# Side-chain swaps in an antibody Fv modelled against an acyl carrier protein

A loop asparagine is the most distinctive residue of this site on an acyl carrier protein from Tissierellales. In the starting design, an antibody Fv, heavy-chain loops gather around it while the light chain covers a neighbouring helical surface. All structures and binding effects here are computed, not measured, and may be mistaken.

Target sequence: MDKKEIVQSLKKIFSKYFNIDEEFKEENFDKALTGFFSFDYSDLVYLYILIEEIFNITIDGRQLREYRFNTVNGIVKVVMESMPI

Starting Fv: VH: DVQLQESGPSLVKPSQTLSLTCSVTGDSLSPGGWSWIRKFPGNRLEYMGYVSYSGSTSYNPSLKSRISITRDTSKNQYYLDLNSVTTEDTATYYCANRALTYWGQGTLVTVSA VL: DIVLTQSPATLSVTPGNSVSLSCRASQSVFFLLHWYQQKSHESPRLLIKAVSYLMSGIPSRFSGSGSGTDFTLSINSVETEDFGMYFCQQNYSKYPTFGGGTKLEIK

The predicted pose of the binder on its target:
């Protein structure tokens, strides 16, 4: 699965579960979920749950720290690392 | 809905290879992959490893010299091979998705002379 | 490896009473701690993900709490269908590990 496919899946997740549509643009992919996207801590935990389930992956503690799971681009990097080519 | 079903022999002799199949329905594409877990007598659970849709693998280091997990995407099947088994490999074997949210029914494999 | 220690090993309870099951990790697992139920002759069933997130279809009498190294699964007003094994599981480390389990049985 390449970066574009991951971003398309994330777009559906943000739309369906968080009602974020127009804000989900590449220009905002380095902005903090807890800032620009108004996520609280429970939203981040819920997003983590959805990503593991939908992508069928496991996200460990190193990945959460190193890739800053608080941005869309950080999430893309976590998903790409967890799904080796 | 995703459904998983393990199959294979229930009795394996020591030093042989334990070979199991996981058949998956309801999901023809799963980029995250599929895992094998086993439960020993006495209720101890051990994660064994996974194989992704692309064929990439990750194995528990305690098993790395003996374990192989492979897949056939045309059949939606995932395979566990565990080499050189001993009676200590007697367990119930489960397949599951990588996130461990969907589990098969499990199959008991006894290793006995 | 991260060791998860569950206590007690066996918990006897009269239906209608409430119980708490403990899981202690040998090092912090952040929120990457999950709870499974396994009844006789069944596969494990995910009850609670990420400490406190109740999975769809799980009764609201189940709840989870804790952080870091000390986690609790609580069952308010235990019902007869709740008896069985309960396992905690972490995936903070690269390879998941499971607790030794708590057997919930009728008193």
């Amino acid at each position: 699965m390449d970066k574009k496919e991951i971003v398309q899946s994330l777009k559906k997740i943000f739309s369906k579960y968080f009602n974020i549509d127009e804000e989900f643009k590449e220009e905002n992919f380095d902005k903090a979920l807890t800032g620009f996207f108004s996520f609280d801590y429970s939203d981040l935990v819920y997003l983590y749950i959805l990503i593991e389930e939908i992508f069928n992956i496991t996200i460990d503690g190193r990945q959460l720290r190193e890739y800053r799971f608080n941005t869309v681009n950080g999430i893309v990097k976590v998903v790409m690392e967890s799904m080796p080519i | 809905d995703v459904q998983l079903q393990e199959s294979g022999p229930s009795l394996v002799k020591p030093s042989q290879t334990l070979s199991l199949t996981c058949s998956v329905t309801g999901d023809s594409l799963s980029p995250g992959g599929w895992s094998w877990i086993r439960k020993f007598p006495g209720n101890r659970l051990e994660y064994m490893g996974y194989v992704s849709y692309s064929g990439s693998t990750s194995y528990n280091p305690s098993l790395k010299s003996r374990i192989s997990i492979t897949r056939d995407t045309s059949k939606n099947q995932y395979y566990l091979d565990l080499n050189s088994v001993t009676t200590e490999d007697t367990a119930t074997y489960y397949c599951a998705n990588r996130a461990l949210t969907y589990w098969g029914q499990g199959t008991l494999v006894t290793v006995s002379a | 490896d991260i060791v998860l220690t569950q206590s007690p090993a066996t918990l006897s309870v009269t239906p209608g009473n409430s119980v708490s099951l403990s899981c202690r990790a040998s090092q912090s697992v952040f929120f990457l701690l999950h709870w499974y139920q396994q009844k006789s002759h069944e596969s494990p069933r995910l009850l609670i993900k990420a400490v406190s997130y109740l999975m769809s279809g799980i009764p609201s009498r189940f709840s989870g709490s804790g952080s870091g190294t000390d986690f609790t699964l609580s069952i308010n007003s235990v019902e007869t269908e709740d008896f069985g094994m309960y396992f905690c599981q972490q995936n903070y480390s690269k390879y998941p590990t499971f607790g030794g389990g708590t057997k919930l049985e009728i008193k």

Numbering is sequential along each chain rather than following an antibody scheme, and the asparagine is target N56. Each variant makes one swap in the incumbent, the best design so far, and is compared with it.

1. Light-chain N91S gives a predicted gain in affinity. In CDR-L3, the asparagine hydrogen-bonds to target Y48 and E52 and packs against T58, whereas serine only grazes Y48 and the I59 to G61 stretch. A smaller residue may fit more easily, but the contacts alone do not explain the gain. This variant becomes the incumbent.

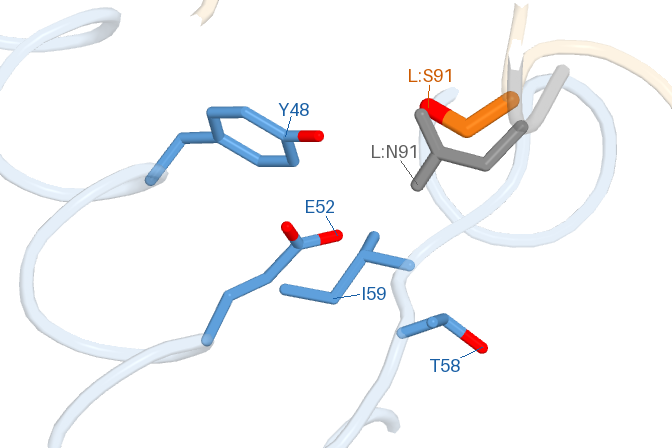
Light-chain N91S near target Y48, E52, T58 and I59, with the old side chain gray, the new one orange and target residues blue. These views use one predicted model apiece and draw its polar contacts as dashes; a bond that most other predictions lack is treated as absent in the text.

2. With light-chain S91R, predicted affinity decreases. Arginine packs against target T58 and D60 and makes a backbone hydrogen bond with G61, but the pose shifts and heavy-chain contacts with target N56, S82 and M83 are lost. The long side chain seems to fit only by displacing the rest of the interface. Serine stays.

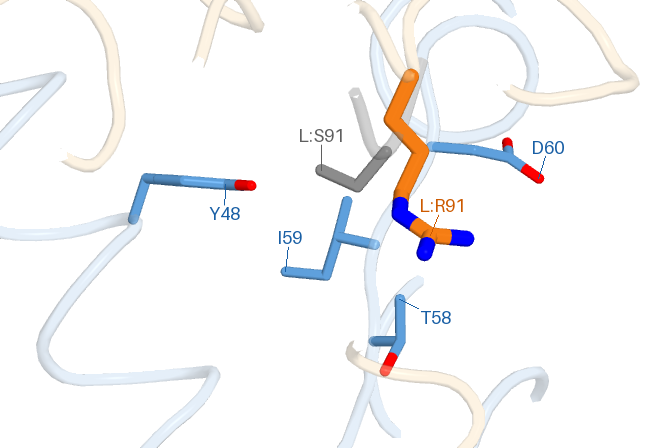
Light-chain S91R near target Y48, T58, I59 and D60.

3. Heavy-chain A99Y causes a large predicted loss. The CDR-H3 alanine lightly touches target E52, N56, I57 and T58, and with tyrosine the complex cannot be modelled reliably. There is probably no room for a ring so close to the target.

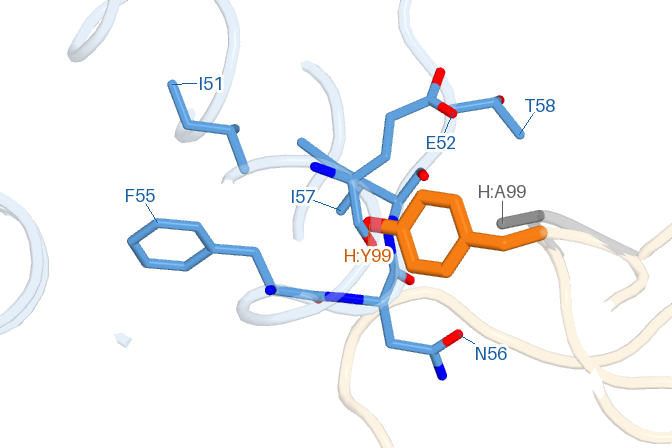
Heavy-chain A99Y, laid onto the earlier pose, near target E52, F55, N56, I57 and T58.

4. Heavy-chain N97Y sharply decreases predicted affinity. This CDR-H3 asparagine hydrogen-bonds to target N56, which tyrosine merely brushes. Neighbouring heavy-chain residues pick up contacts, but heavy-chain R98 loses its bond to the target S82 backbone. A compact amide, able to both donate and accept hydrogen bonds, appears the better partner for N56.

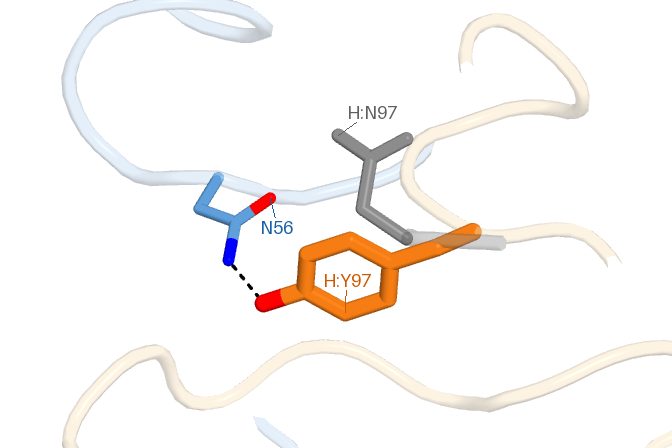
Heavy-chain N97Y beside target N56.

5. For light-chain P96I, predicted affinity increases. The CDR-L3 proline has no lasting target contact, and isoleucine just reaches target T58, while light-chain F31 stops packing against target Y41. So little new contact suggests an indirect effect, perhaps on loop shape. The swap joins N91S in the incumbent.

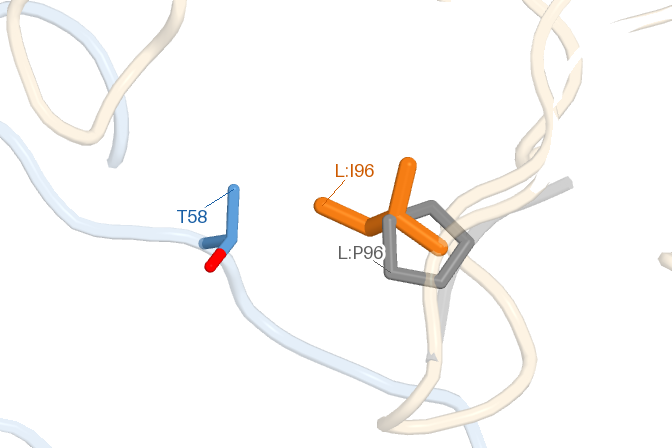
Light-chain P96I near target T58.

6. Heavy-chain W34L brings a predicted gain. Neither tryptophan nor leucine holds a contact with the target, so direct interactions do not account for it. The smaller hydrophobic side chain may change how CDR-H1 settles beside target N56. The incumbent now carries this swap as well.

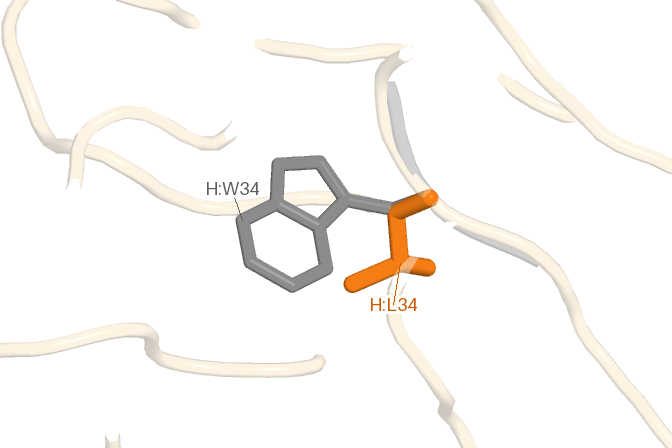
Heavy-chain W34L, with no target residue close enough to draw.

7. Heavy-chain R98L leads to a steep fall in predicted affinity. In CDR-H3, arginine packs against target N56, I57 and S82 and hydrogen-bonds to the S82 backbone. Leucine keeps the packing on N56 and I57 and its own backbone bond to N56, but misses S82, and heavy-chain N97 and A99 no longer pack against N56. Hydrophobic bulk seems a poor substitute for a long hydrogen-bond donor.

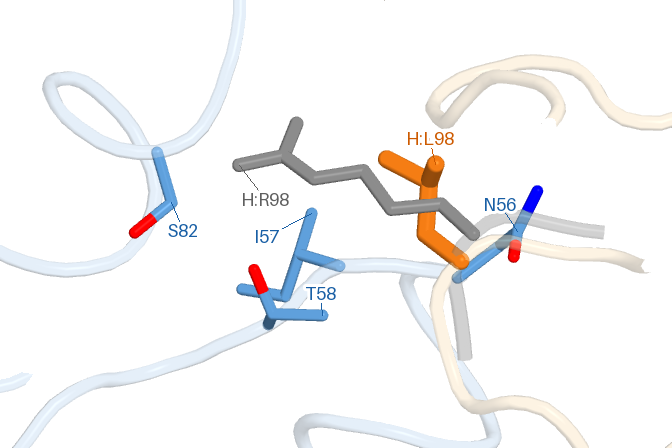
Heavy-chain R98L near target N56, I57, T58 and S82.

8. Heavy-chain R98G produces a large predicted loss. All of the arginine's packing and its link to target S82 disappear, leaving a backbone bond to T58. Contacts around target N56 rearrange, with heavy-chain A99 letting go of it. Glycine's flexibility may also loosen the loop.

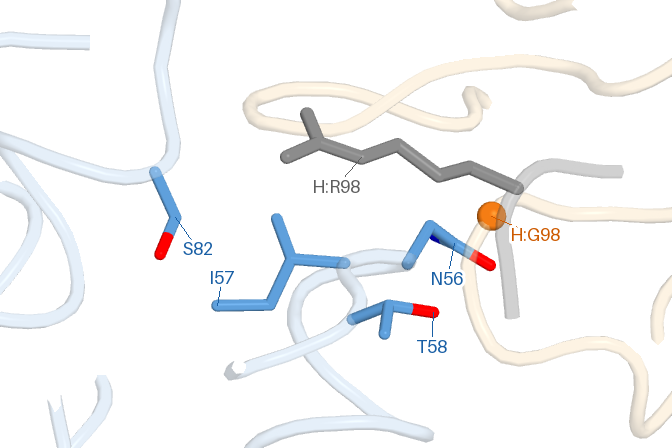
Heavy-chain R98G near target N56, I57, T58 and S82.

9. Light-chain F31I leaves predicted affinity essentially unchanged. The CDR-L1 phenylalanine lies against target V45 and Y48, and isoleucine retains only V45. Light-chain F30 gains packing on target L64, which may offset this and small losses elsewhere. An aliphatic side chain appears adequate on this hydrophobic patch, but the incumbent keeps phenylalanine.

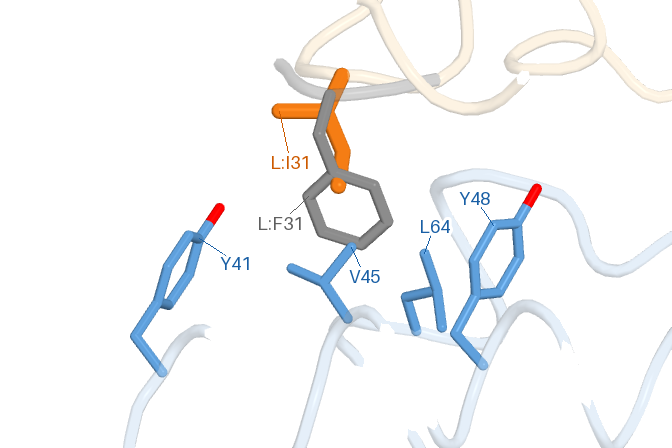
Light-chain F31I near target Y41, V45, Y48 and L64.

10. With heavy-chain G33P, predicted affinity drops steeply. The backbone of this CDR-H1 glycine hydrogen-bonds to target N56, whereas proline only skims N56 and S82. Heavy-chain L29 also loses its bond to N56, and heavy-chain P31 leaves target F55 and M83. Proline lacks a backbone NH and restricts loop geometry, either of which could undo this close approach.

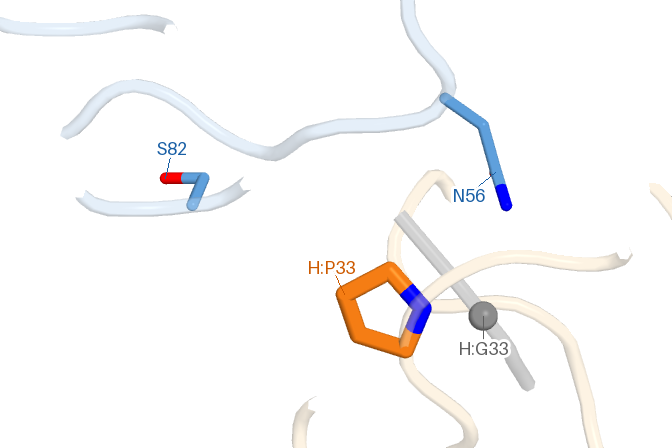
Heavy-chain G33P near target N56 and S82.

11. Light-chain F31N results in a predicted loss. Asparagine trades the packing on target V45 and Y48 for a hydrogen bond to Y41, and light-chain A50 comes off target I49. Isoleucine lost that same A50 contact without a net cost, so the missing hydrophobic cover on V45 is the likelier cause.

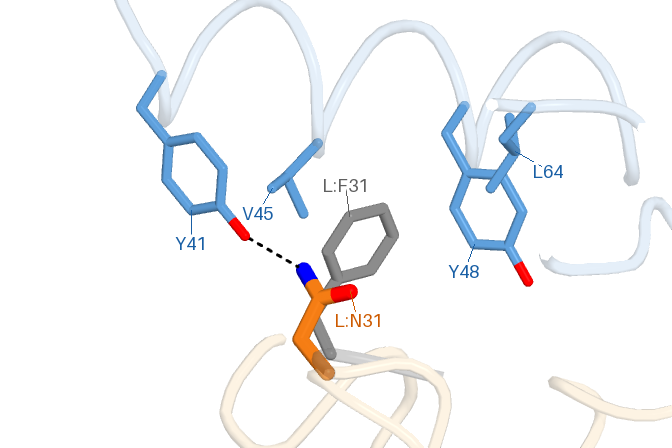
Light-chain F31N near target Y41, V45, Y48 and L64.

12. Heavy-chain R98S decreases predicted affinity. Serine packs against target N56 and makes backbone bonds to N56 and T58, but does not reach I57 or S82. The loss is milder than with leucine or glycine, possibly because neighbouring residues keep their hold on N56. Every replacement tried here gives up S82, which points to the value of arginine's reach.

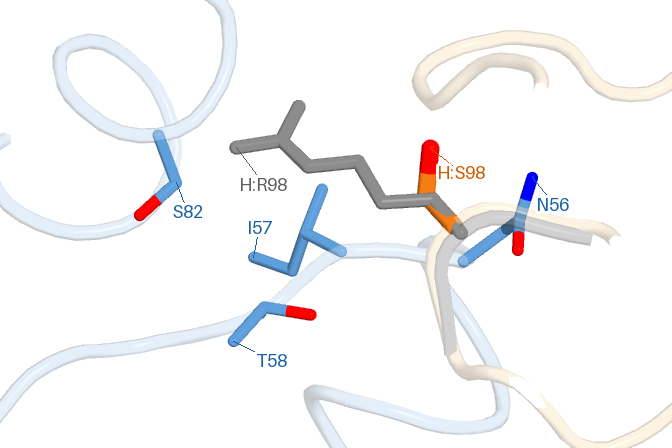
Heavy-chain R98S near target N56, I57, T58 and S82.

13. Light-chain F31S gives a predicted loss. Serine barely reaches target Y41 and abandons V45 and Y48, and a new bond from heavy-chain S56 to the target P84 backbone does not compensate. Together with the isoleucine and asparagine variants, this suggests that the position needs hydrophobic bulk, though not necessarily a ring.

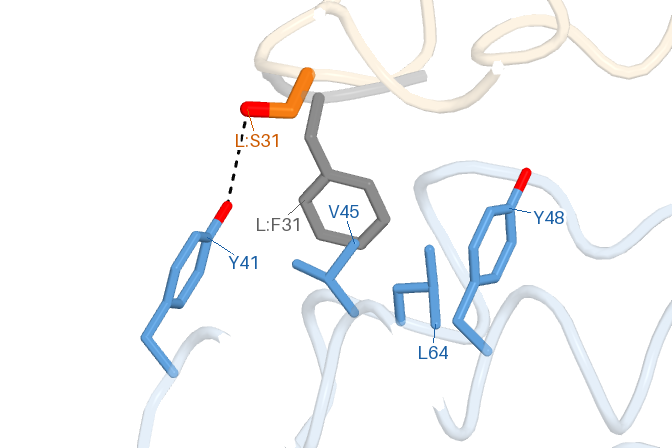
Light-chain F31S near target Y41, V45, Y48 and L64.

14. Light-chain S91N makes no appreciable difference to predicted affinity. Restoring asparagine replaces serine's glancing contacts with hydrogen bonds to target Y48, E52 and the I59 backbone. These may only repay the cost of burying an amide. Serine's earlier advantage is not seen now that light-chain P96I and heavy-chain W34L are present, so it may depend on context. The incumbent retains serine.

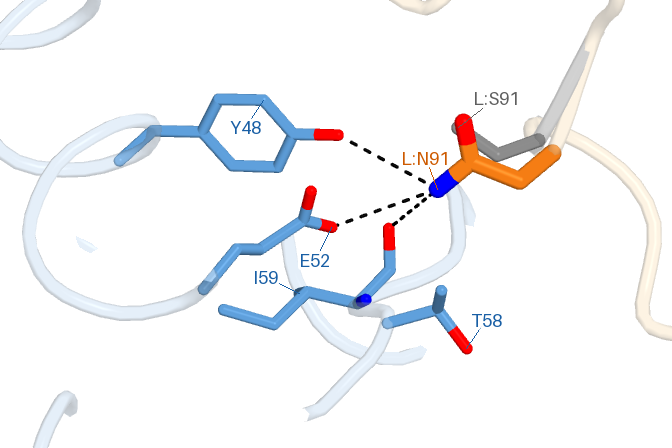
Light-chain S91N near target Y48, E52, T58 and I59.

15. For heavy-chain G33Y, the predicted loss is large. Glycine's backbone bond to target N56 vanishes, and tyrosine finds no stable contact. The backbone bonds from heavy-chain L29 to target N56 and from heavy-chain G32 to target F55 go too. Since tyrosine has the NH that proline lacks, glycine's small size or conformational freedom is probably what matters.

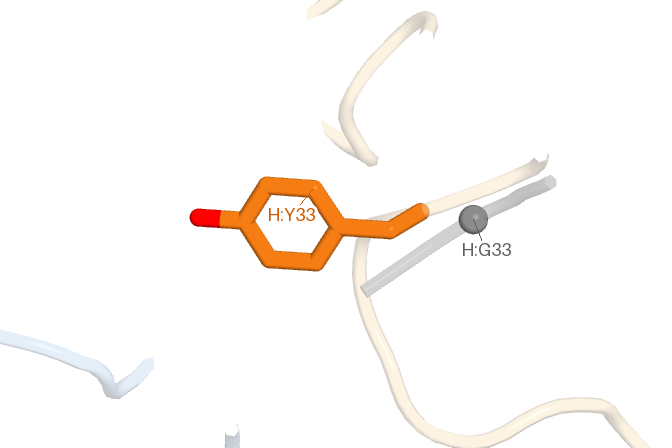
Heavy-chain G33Y, with the old binder laid onto the new pose and no target residue close enough to draw.

16. With light-chain Y53L, predicted affinity decreases. The CDR-L2 tyrosine packs against target Y46 and I49, while leucine touches only I49. The broad ring likely covers this aromatic and aliphatic helix surface better than a shorter, branched side chain can.

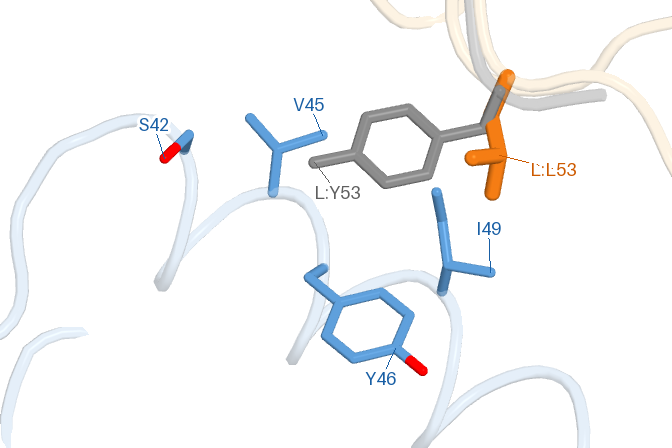
Light-chain Y53L near target S42, V45, Y46 and I49.

17. Light-chain S91I incurs a large predicted loss. Serine sits lightly against target Y48 and I59 to G61, but isoleucine yields no dependable model of the complex. Across the variants at this position, the space appears to suit small polar residues better than long or branched hydrophobic ones.

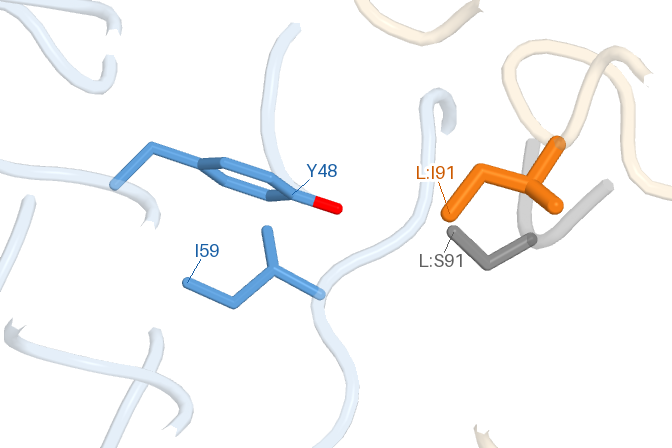
Light-chain S91I near target Y48 and I59.

18. Heavy-chain G32I greatly decreases predicted affinity. The CDR-H1 glycine makes a backbone-to-backbone hydrogen bond with target F55, whereas isoleucine only grazes N56. Heavy-chain L29 loses its bond to target N56, and heavy-chain P31 its packing on target F55 and M83. The branched side chain probably keeps the loop from lying close to the target.

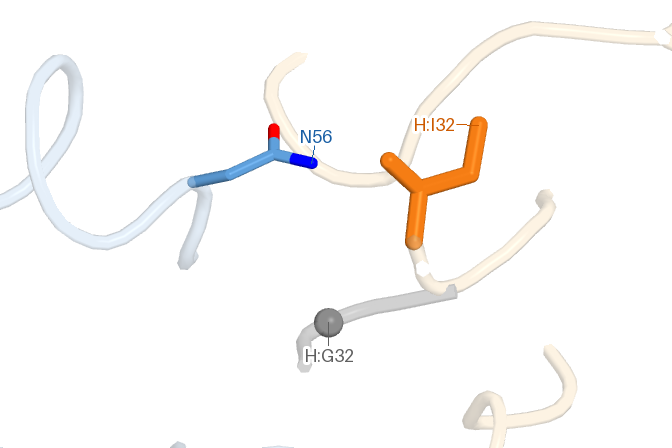
Heavy-chain G32I near target N56, with the old binder laid onto the new pose.

The best design overall combines light-chain N91S/P96I with heavy-chain W34L. Its interface is modelled with confidence, and its predicted affinity is far higher than that of the start, although none of these new side chains makes substantial contact with the target.

Final Fv: VH: DVQLQESGPSLVKPSQTLSLTCSVTGDSLSPGGLSWIRKFPGNRLEYMGYVSYSGSTSYNPSLKSRISITRDTSKNQYYLDLNSVTTEDTATYYCANRALTYWGQGTLVTVSA VL: DIVLTQSPATLSVTPGNSVSLSCRASQSVFFLLHWYQQKSHESPRLLIKAVSYLMSGIPSRFSGSGSGTDFTLSINSVETEDFGMYFCQQSYSKYITFGGGTKLEIK

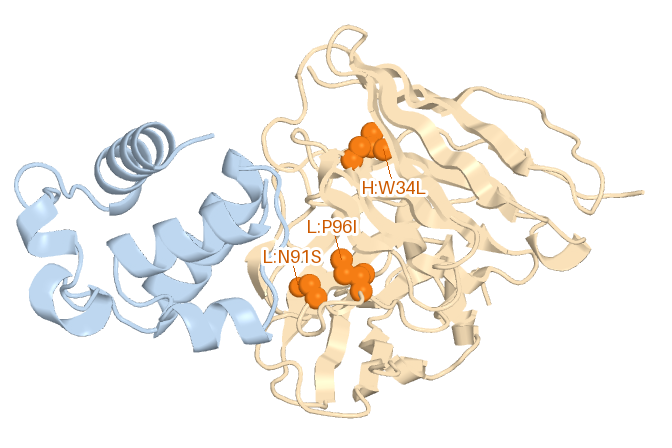
The final complex, with the target pale blue, the binder pale orange and side chains that differ from the start as orange spheres.

For this target, the predictions favor a close heavy-chain fit around N56. They prefer glycine at heavy-chain 32 and 33 for backbone bonds to target F55 and N56, asparagine at heavy-chain 97, a small residue at heavy-chain 99, and arginine at heavy-chain 98 to reach the target S82 backbone.

On the helical surface, they favor a sizeable hydrophobic residue at light-chain 31 over target V45, tyrosine at light-chain 53 against target Y46 and I49, and serine or asparagine at light-chain 91. Light-chain I96 and heavy-chain L34 appear to help indirectly. The salt bridge from light-chain K49 to target E52 and the bonds from light-chain Y92 to target G61 and R65 persist in the final model, but neither binder position was varied.

The predictions argue against replacing the heavy-chain glycines or arginine, crowding the target N56 loop with aromatic rings, putting small polar residues at light-chain 31, or putting long or branched hydrophobic ones at light-chain 91.